A tyrosine on a loop, next to a phenylalanine at the end of a helix, marks this site on a SnoaL-like domain-containing protein.

Target sequence: MSGAAKTAEYAEDRAAIEDLMARYLFAMDWGDYDAYLDMFTEDGELEFARGTAKGREAIGESVRAFKQAIGNFYKDADGNPAVLRHIIAQTVIRVEGNRAFAVAFWWEMANDGPGGKPKAGTFGTYEDELVKQDGRWLFAKRRILNEFLEGRATGEVNPVRLLDERAERAGA

Starting 65-residue minibinder: MKGADPEKLSDKELAALLIEMIRDNEGSMKNPYFRKVLKEATERGVPVSEHMTEEEKMVLRAFLQ

Predicted structure:
């Protein structure tokens, strides 16, 4: 495969994966669980503050519990469940055939601050493994790290270096 | 109250316990008792935010992500 062909293939895969990552956060923030779960492989994994959910059924239970907890614990100025929005940025993606690996920053904004003003929430990184199945990119695993949680903060080694090592191993 | 079975606490008692553990820096996913308290409070949706400072709400939020 020529260098130009590899560059074009990467660009197409990167665009699809970035779209998937954005769709994931819209699905999460709006509670669109059918769309959310469809973005994982059948045996996909979600690793987060309260443990690891394996498979779509367990992931669904976990995400519903998360949305319920947020709405119950955090209220806007009128006592309604707070509006929460997740933002993703600084996305580094490596594609190796039908596998991909990514790291990105995430943070959250919400309206549960004083007077209903925007309030920054917690932040951290995603560490992702993705697979292409039937022409679609899906999450095989999303590992959610949070800089505010003991034992779950992003490590001291630059995560891009760890990502590159994983991608090289997969491409070998 | 310390060590009580979270499943047997009222919503008010459970909310107070969760808040107290966060305030006293006893909130940790390495603490099995805290994990039980958090799980039960989450499942019942106890209303804790109106009794927490902004800093405490941030700490609790981290456990939900």
């Amino acid at each position: 495969m020529s260098g130009a062909a590899k560059t074009a293939e990467y660009a197409e895969d990167r665009a699809a994966i970035e779209d998937l990552m954005a769709r994931y956060l819209f699905a999460m923030d709006w509670g669109d669980y059918d769309a959310y779960l469809d973005m994982f492989t059948e045996d996909g994994e979600l690793e987060f503050a309260r443990g690891t959910a394996k498979g779509r059924e367990a992931i669904g239970e976990s995400v519903r519990a998360f949305k319920q907890a947020i709405g119950n614990f955090y209220k806007d100025a009128d006592g309604n469940p707070a509006v929460l929005r997740h933002i993703i940025a600084q996305t580094v993606i490596r594609v190796e055939g039908n596998r991909a690996f990514a790291v990105a920053f995430w943070w959250e904004m919400a309206n549960d601050g004083p007077g209903g003003k925007p309030k920054a929430g917690t932040f951290g990184t995603y560490e992702d493994e993705l697979v292409k199945q039937d022409g679609r990119w899906l999450f095989a695993k999303r590992r959610i790290l949070n800089e505010f949680l003991e034992g779950r903060a992003t490590g001291e080694v630059n995560p891009v270096r760890l990502l590159d090592e994983r991608a090289e191993r997969a491409g070998a | 109250m310390k060590g009580a079975d979270p499943e047997k606490l009222s919503d008010k008692e459970l909310a107070a316990l969760l808040i107290e553990m966060i305030r006293d820096n006893e909130g940790s996913m390495k603490n099995p008792y805290f994990r039980k308290v958090l799980k039960e409070a989450t499942e019942r949706g106890v209303p804790v935010s109106e009794h927490m400072t902004e800093e405490e709400k941030m700490v609790l939020r981290a456990f939900l992500q």

All structures and outcomes here come from computation, not experiment. Mutations always belong to the binder, and each round starts from the best design so far.

Problem: What happens with T42->V in helix 2, V46->A in helix 3, and M58->L and F63->L in helix 4?

Solution: The design ranks higher, and all four carry forward. T42 touched only target A69, while the fully nonpolar V42 also reaches target A65 and F73, a plausible gain. A46 barely meets the target, L58 keeps only target G121 of methionine's three partners, and L63 retains target L149. Individual contributions cannot be separated.

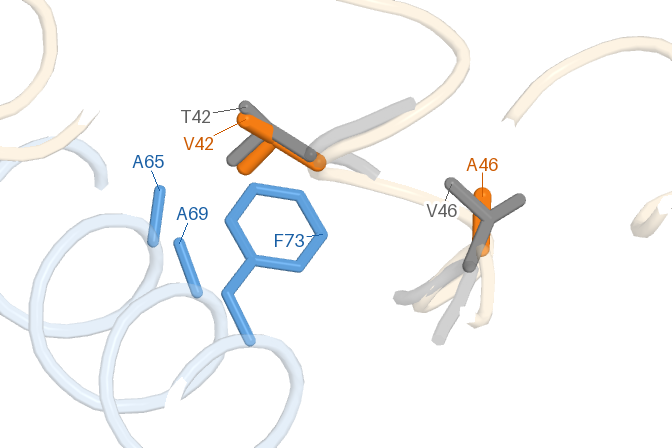
T42->V and V46->A near target A65, A69 and F73, with old side chains gray, new ones orange and target residues blue. Here and below, any dashes link polar atoms that lie close in one sampled model; the description keeps to bonds found in a majority of the models.

Problem: How does S49->T in helix 3 fare with R61->K in helix 4?

Solution: The pair ranks higher and is kept. Serine only grazed the target here, whereas threonine hydrogen-bonds to the target's F73 backbone and packs against its F73 and Y74. Lysine preserves the salt bridges to target E108 and D112 but loses target L84 and T122. Threonine's gains may outweigh that loss.

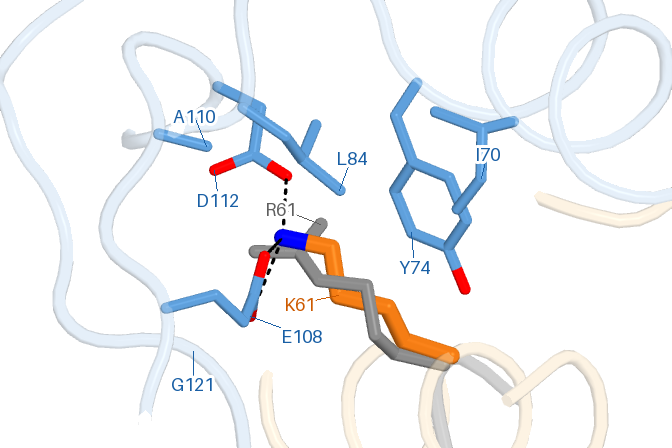
R61->K among target Y74, L84, E108 and D112.

Problem: What about A41->Y in helix 2 and G45->L in the following loop?

Solution: This ranks far lower and is dropped. Both original residues sat just at the edge of target F73, and the variant has no reliable docked structure. There may be too little room for larger side chains.

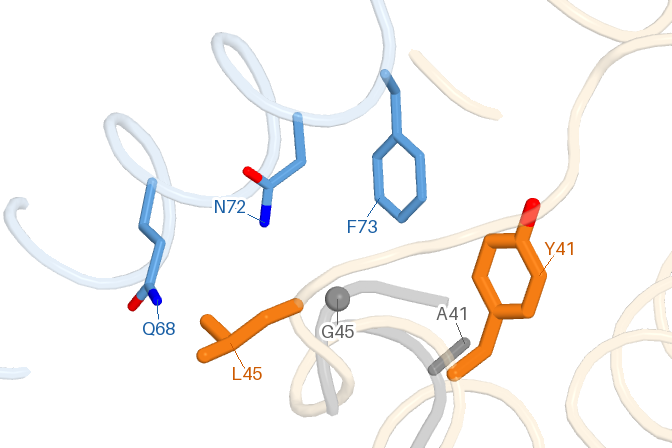
G45->L and A41->Y near target Q68, N72 and F73.

Problem: What if two side chains shorten, through T49->S and, in helix 4, E54->D?

Solution: The variant ranks lower, so neither stays. Serine holds the hydrogen bond to target F73 but loses target Y74. Aspartate holds the salt bridge to target K119 but loses target P114. Each missing carbon seems to cost some packing.

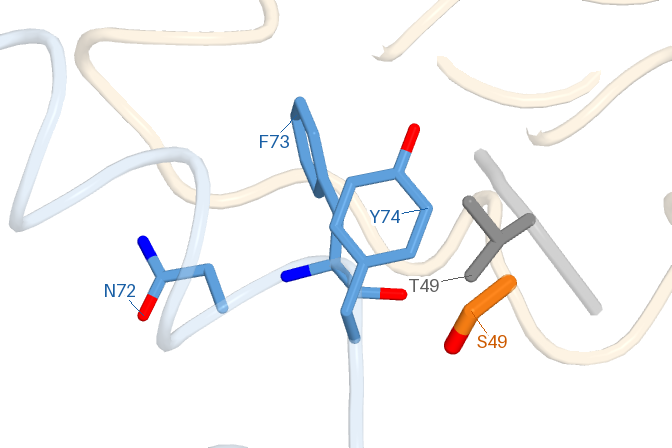
T49->S beside target N72, F73 and Y74.

Problem: Where do V48->G in helix 3 and L58->H leave us?

Solution: They rank far lower and are discarded. Glycine gives up valine's packing on target F73 and may loosen the helix. Histidine adds a hydrogen bond to the target's A120 backbone, but places a polar ring where leucine covered target G121, T122 and F148. Either could be responsible.

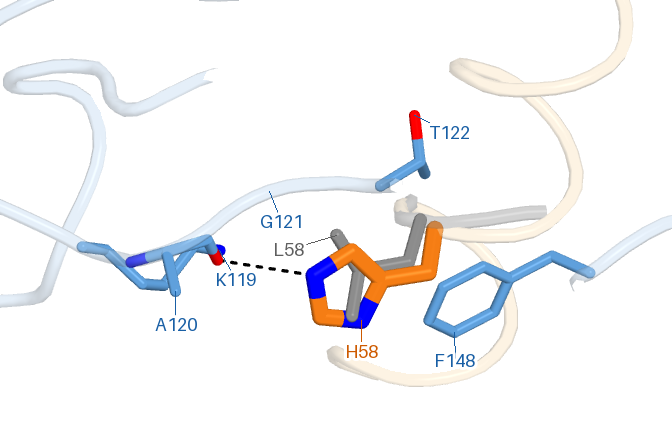
L58->H against target K119, A120, G121, T122 and F148.

Problem: What follows from M1->L at the N-terminus and L63->N?

Solution: The rank is about level, and the best design so far stands. Position 1 has no lasting contact either way. Asparagine loses leucine's packing on target L149 and its backbone hydrogen bond to target R50, suggesting that these matter little.

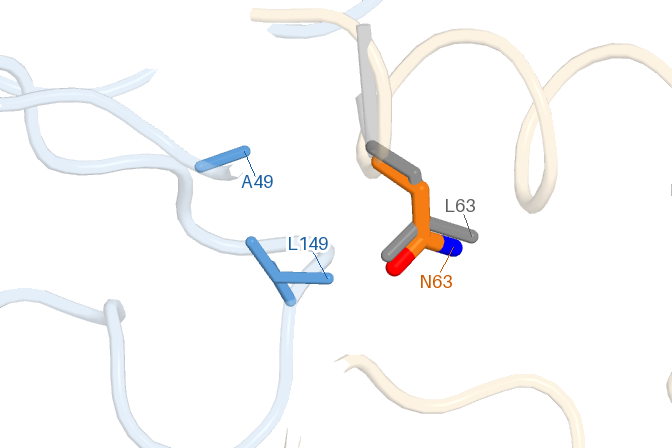
L63->N near target A49 and L149.

Problem: Suppose two helix 4 lysines turn nonpolar, with K57->L and K61->V?

Solution: The result ranks lower and is set aside. Both replacements still touch target Y74, but both backbone hydrogen bonds to it disappear, as do the salt bridges from position 61 to target E108 and D112. Nonpolar packing apparently cannot replace these polar contacts.

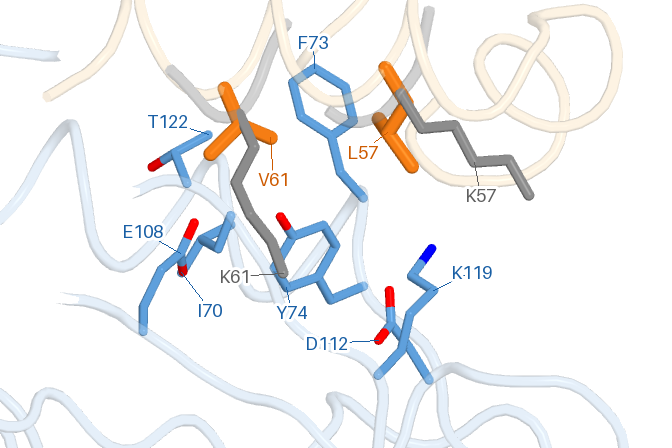
K61->V and K57->L near target Y74, E108 and D112.

Problem: What do K36->A in helix 2 and K61->R do?

Solution: Together they rank far higher and join the best design so far. Position 36 has no stable target contact before or after. Arginine keeps both salt bridges and regains target L84 and T122, while binder L38 and A41 pick up target F73. Its longer reach and broad charged tip probably suit this pocket, although both swaps at position 61 came with a second mutation.

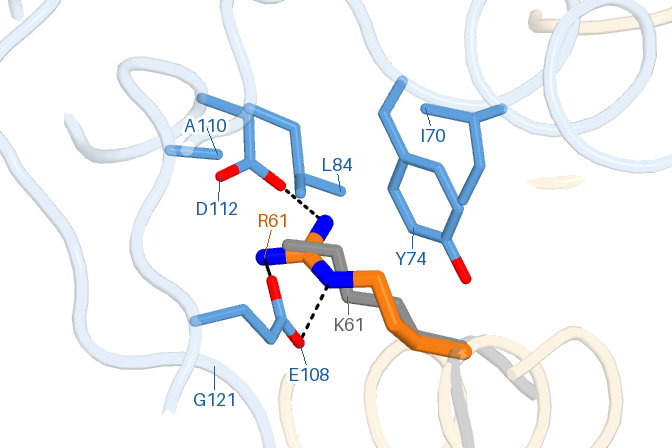
K61->R among target Y74, L84, E108 and D112.

Problem: How do V42->I and E54->P compare?

Solution: They rank lower and are not retained. Isoleucine keeps valine's contacts and adds packing on target N72. Proline removes the salt bridge to target K119, which seems the likelier cost.

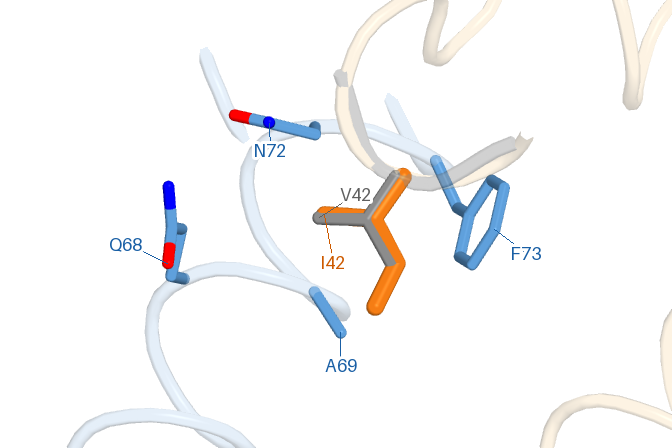
V42->I beside target Q68, A69, N72 and F73.

Problem: What comes of A41->W with A46->E?

Solution: The design ranks far lower, and both alanines stay. A41 rested on target F73, while A46 touched target K75 and shared a backbone hydrogen bond with target N72. No dependable binding arrangement is predicted for the variant, perhaps because of crowding.

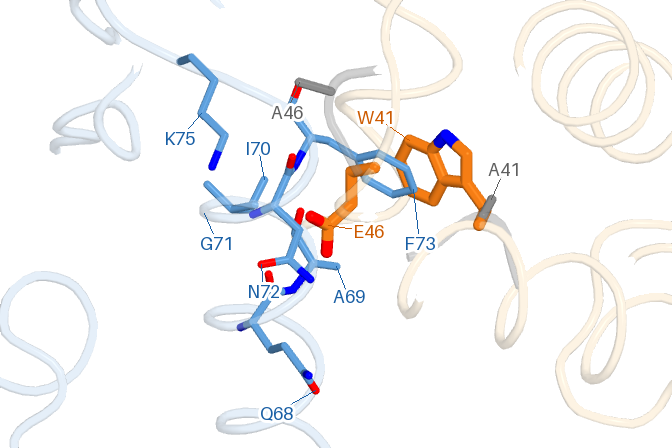
A46->E and A41->W near target N72, F73 and K75, with the variant overlaid on the earlier pose.

Problem: Now consider the loop mutations N25->G, G27->Q and G45->T, plus A46->P. What happens?

Solution: The set ranks lower and is left behind. The three loop positions hardly touch the target before or after. Proline, which lacks a backbone NH, loses alanine's hydrogen bond with target N72 and its contact with target K75. That may contribute, even though binder P47 now reaches K75.

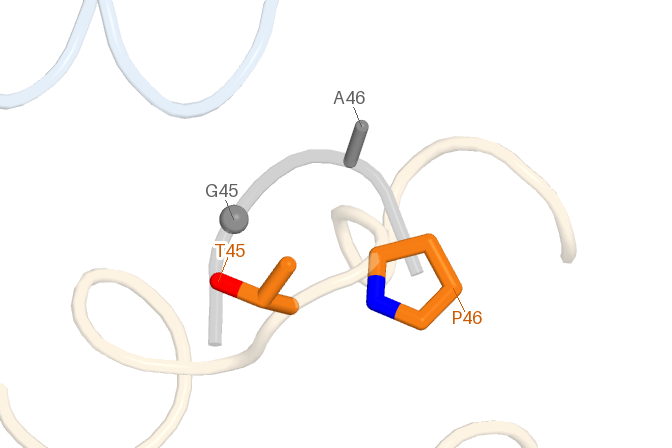
A46->P and G45->T, with the old binder overlaid on the new pose and no target residue close enough to draw.

Problem: What if a loop turns acidic through M29->D and K30->D?

Solution: It ranks higher, and both aspartates are adopted. D29 keeps methionine's packing and backbone hydrogen bond with target R50 and adds a salt bridge to it. Binder S28 and L38 also engage R50. Position 30 has no lasting contact either way, so charge pairing at 29 is the likelier explanation.

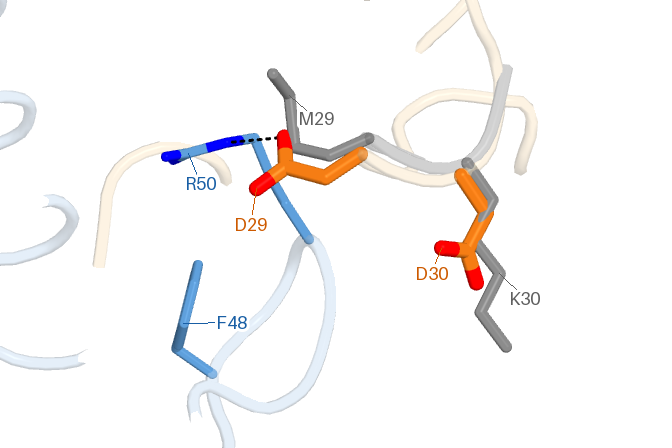
M29->D and K30->D near target F48 and R50.

Problem: How does helix 4 take E55->A and L64->Y?

Solution: The variant ranks lower and goes no further. Neither residue at 55 holds a target contact. Leucine nestled against target F66, A69 and F73, whereas tyrosine trades F73 for target R50 and A65. The larger, more polar ring may fit this hydrophobic patch less well.

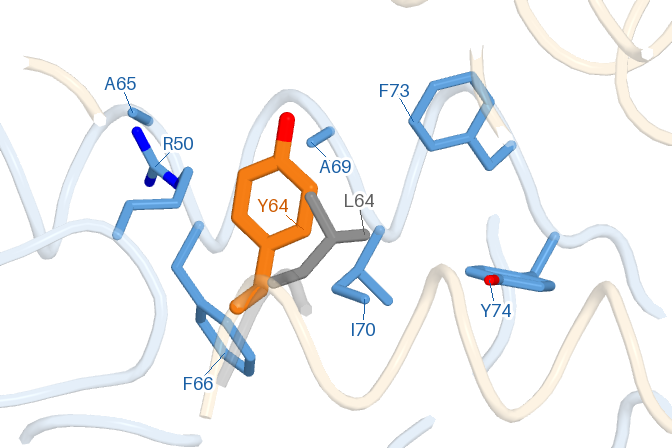
L64->Y among target R50, F66, A69 and F73.

Problem: What is the effect of A41->F, A46->G, T49->V and E55->A?

Solution: The combination ranks far lower and is abandoned. Positions 41 and 49 both lose target F73, and valine has no hydroxyl to bond with its backbone. G46 loses its hold on target N72 and K75, and position 55 remains unengaged. Binder S28 and D29 also lose contacts with target R50, suggesting a wider shift.

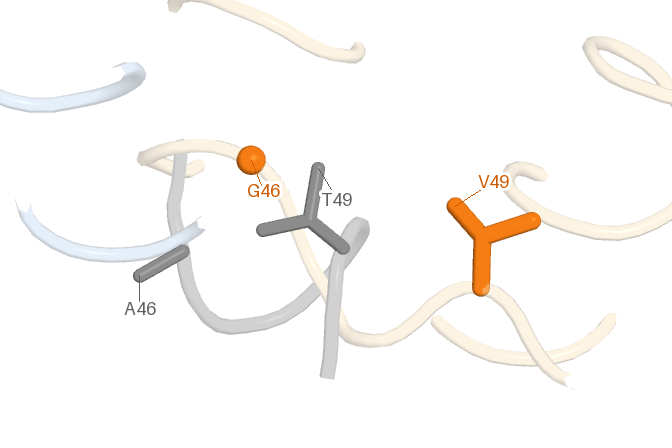
A46->G and T49->V, with the old binder overlaid on the new pose and no target residue near enough to show.

Problem: What about G45->F with V59->F, L60->F and R61->I in helix 4?

Solution: This ranks far lower, and none is kept. G45 and V59 only skimmed the target, L60 lay against target F73, and R61 paired with target E108 and D112. The variant cannot be placed with confidence, so added bulk and lost charge both remain suspects.

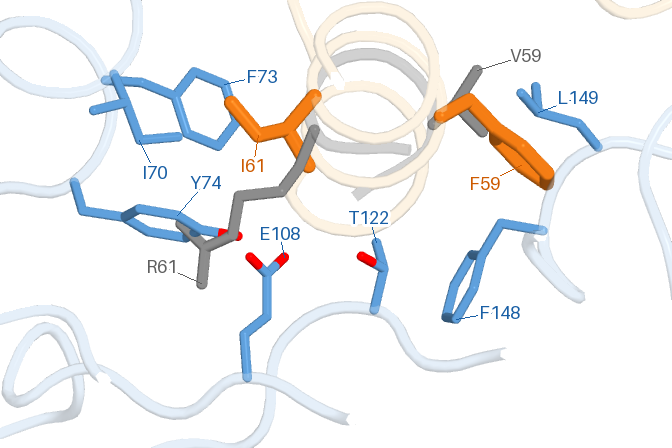
R61->I and V59->F near target Y74, E108, F148 and L149.

Problem: How do E55->L and R61->Y perform?

Solution: They rank lower, leaving the best design so far unchanged. Position 55 again makes no lasting contact. Tyrosine keeps target Y74 and L84 and adds target I70, but forfeits both salt bridges. Binder E54 also loses its bridge to target K119. The pocket seems to need positive charge as well as packing.

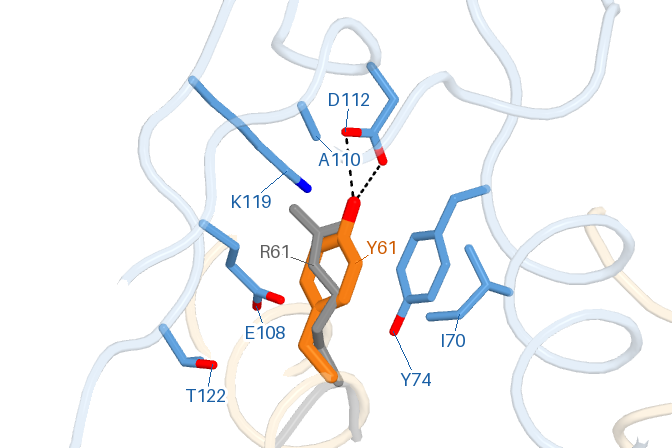
R61->Y near target I70, Y74, E108 and D112.

The overall best comes from round 12. It ranks far higher than the start, with a confidently predicted interface, and carries M29->D, K30->D, K36->A, T42->V, V46->A, S49->T, M58->L and F63->L.

Final sequence: MKGADPEKLSDKELAALLIEMIRDNEGSDDNPYFRAVLKEAVERGAPVTEHMTEEEKLVLRALLQ

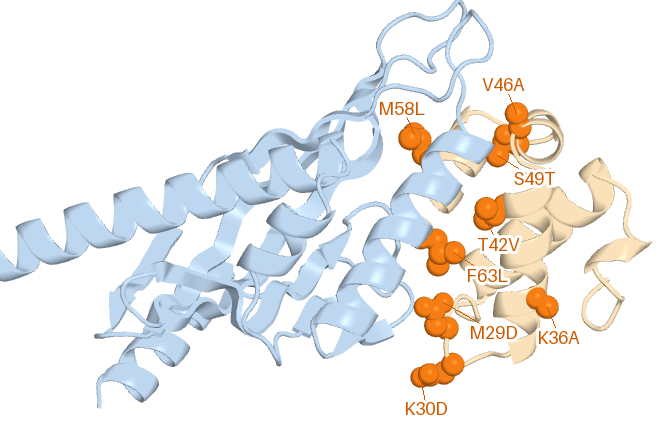
The final complex, with the target pale blue, the binder pale orange and side chains that differ from the start as orange spheres.

What does this target want? The predictions favor arginine at binder position 61, lying against target Y74 and pairing with target E108 and D112. They favor acidic residues at 29 and 54, facing target R50 and K119. Around target F73, they favor moderate nonpolar side chains at binder L38, V42, L60 and L64, with threonine at 49 supplying a hydrogen bond. Binder L58 covers target G121, T122 and F148, while binder K57 and Q65 add hydrogen bonds to target Y74 and H86.

Most mutations were tested in groups, so the cautions are inferences too. The predictions favor keeping binder A41, G45 and A46 small, and avoiding an uncharged residue at 61, proline at 46 or 54, and tyrosine at 64.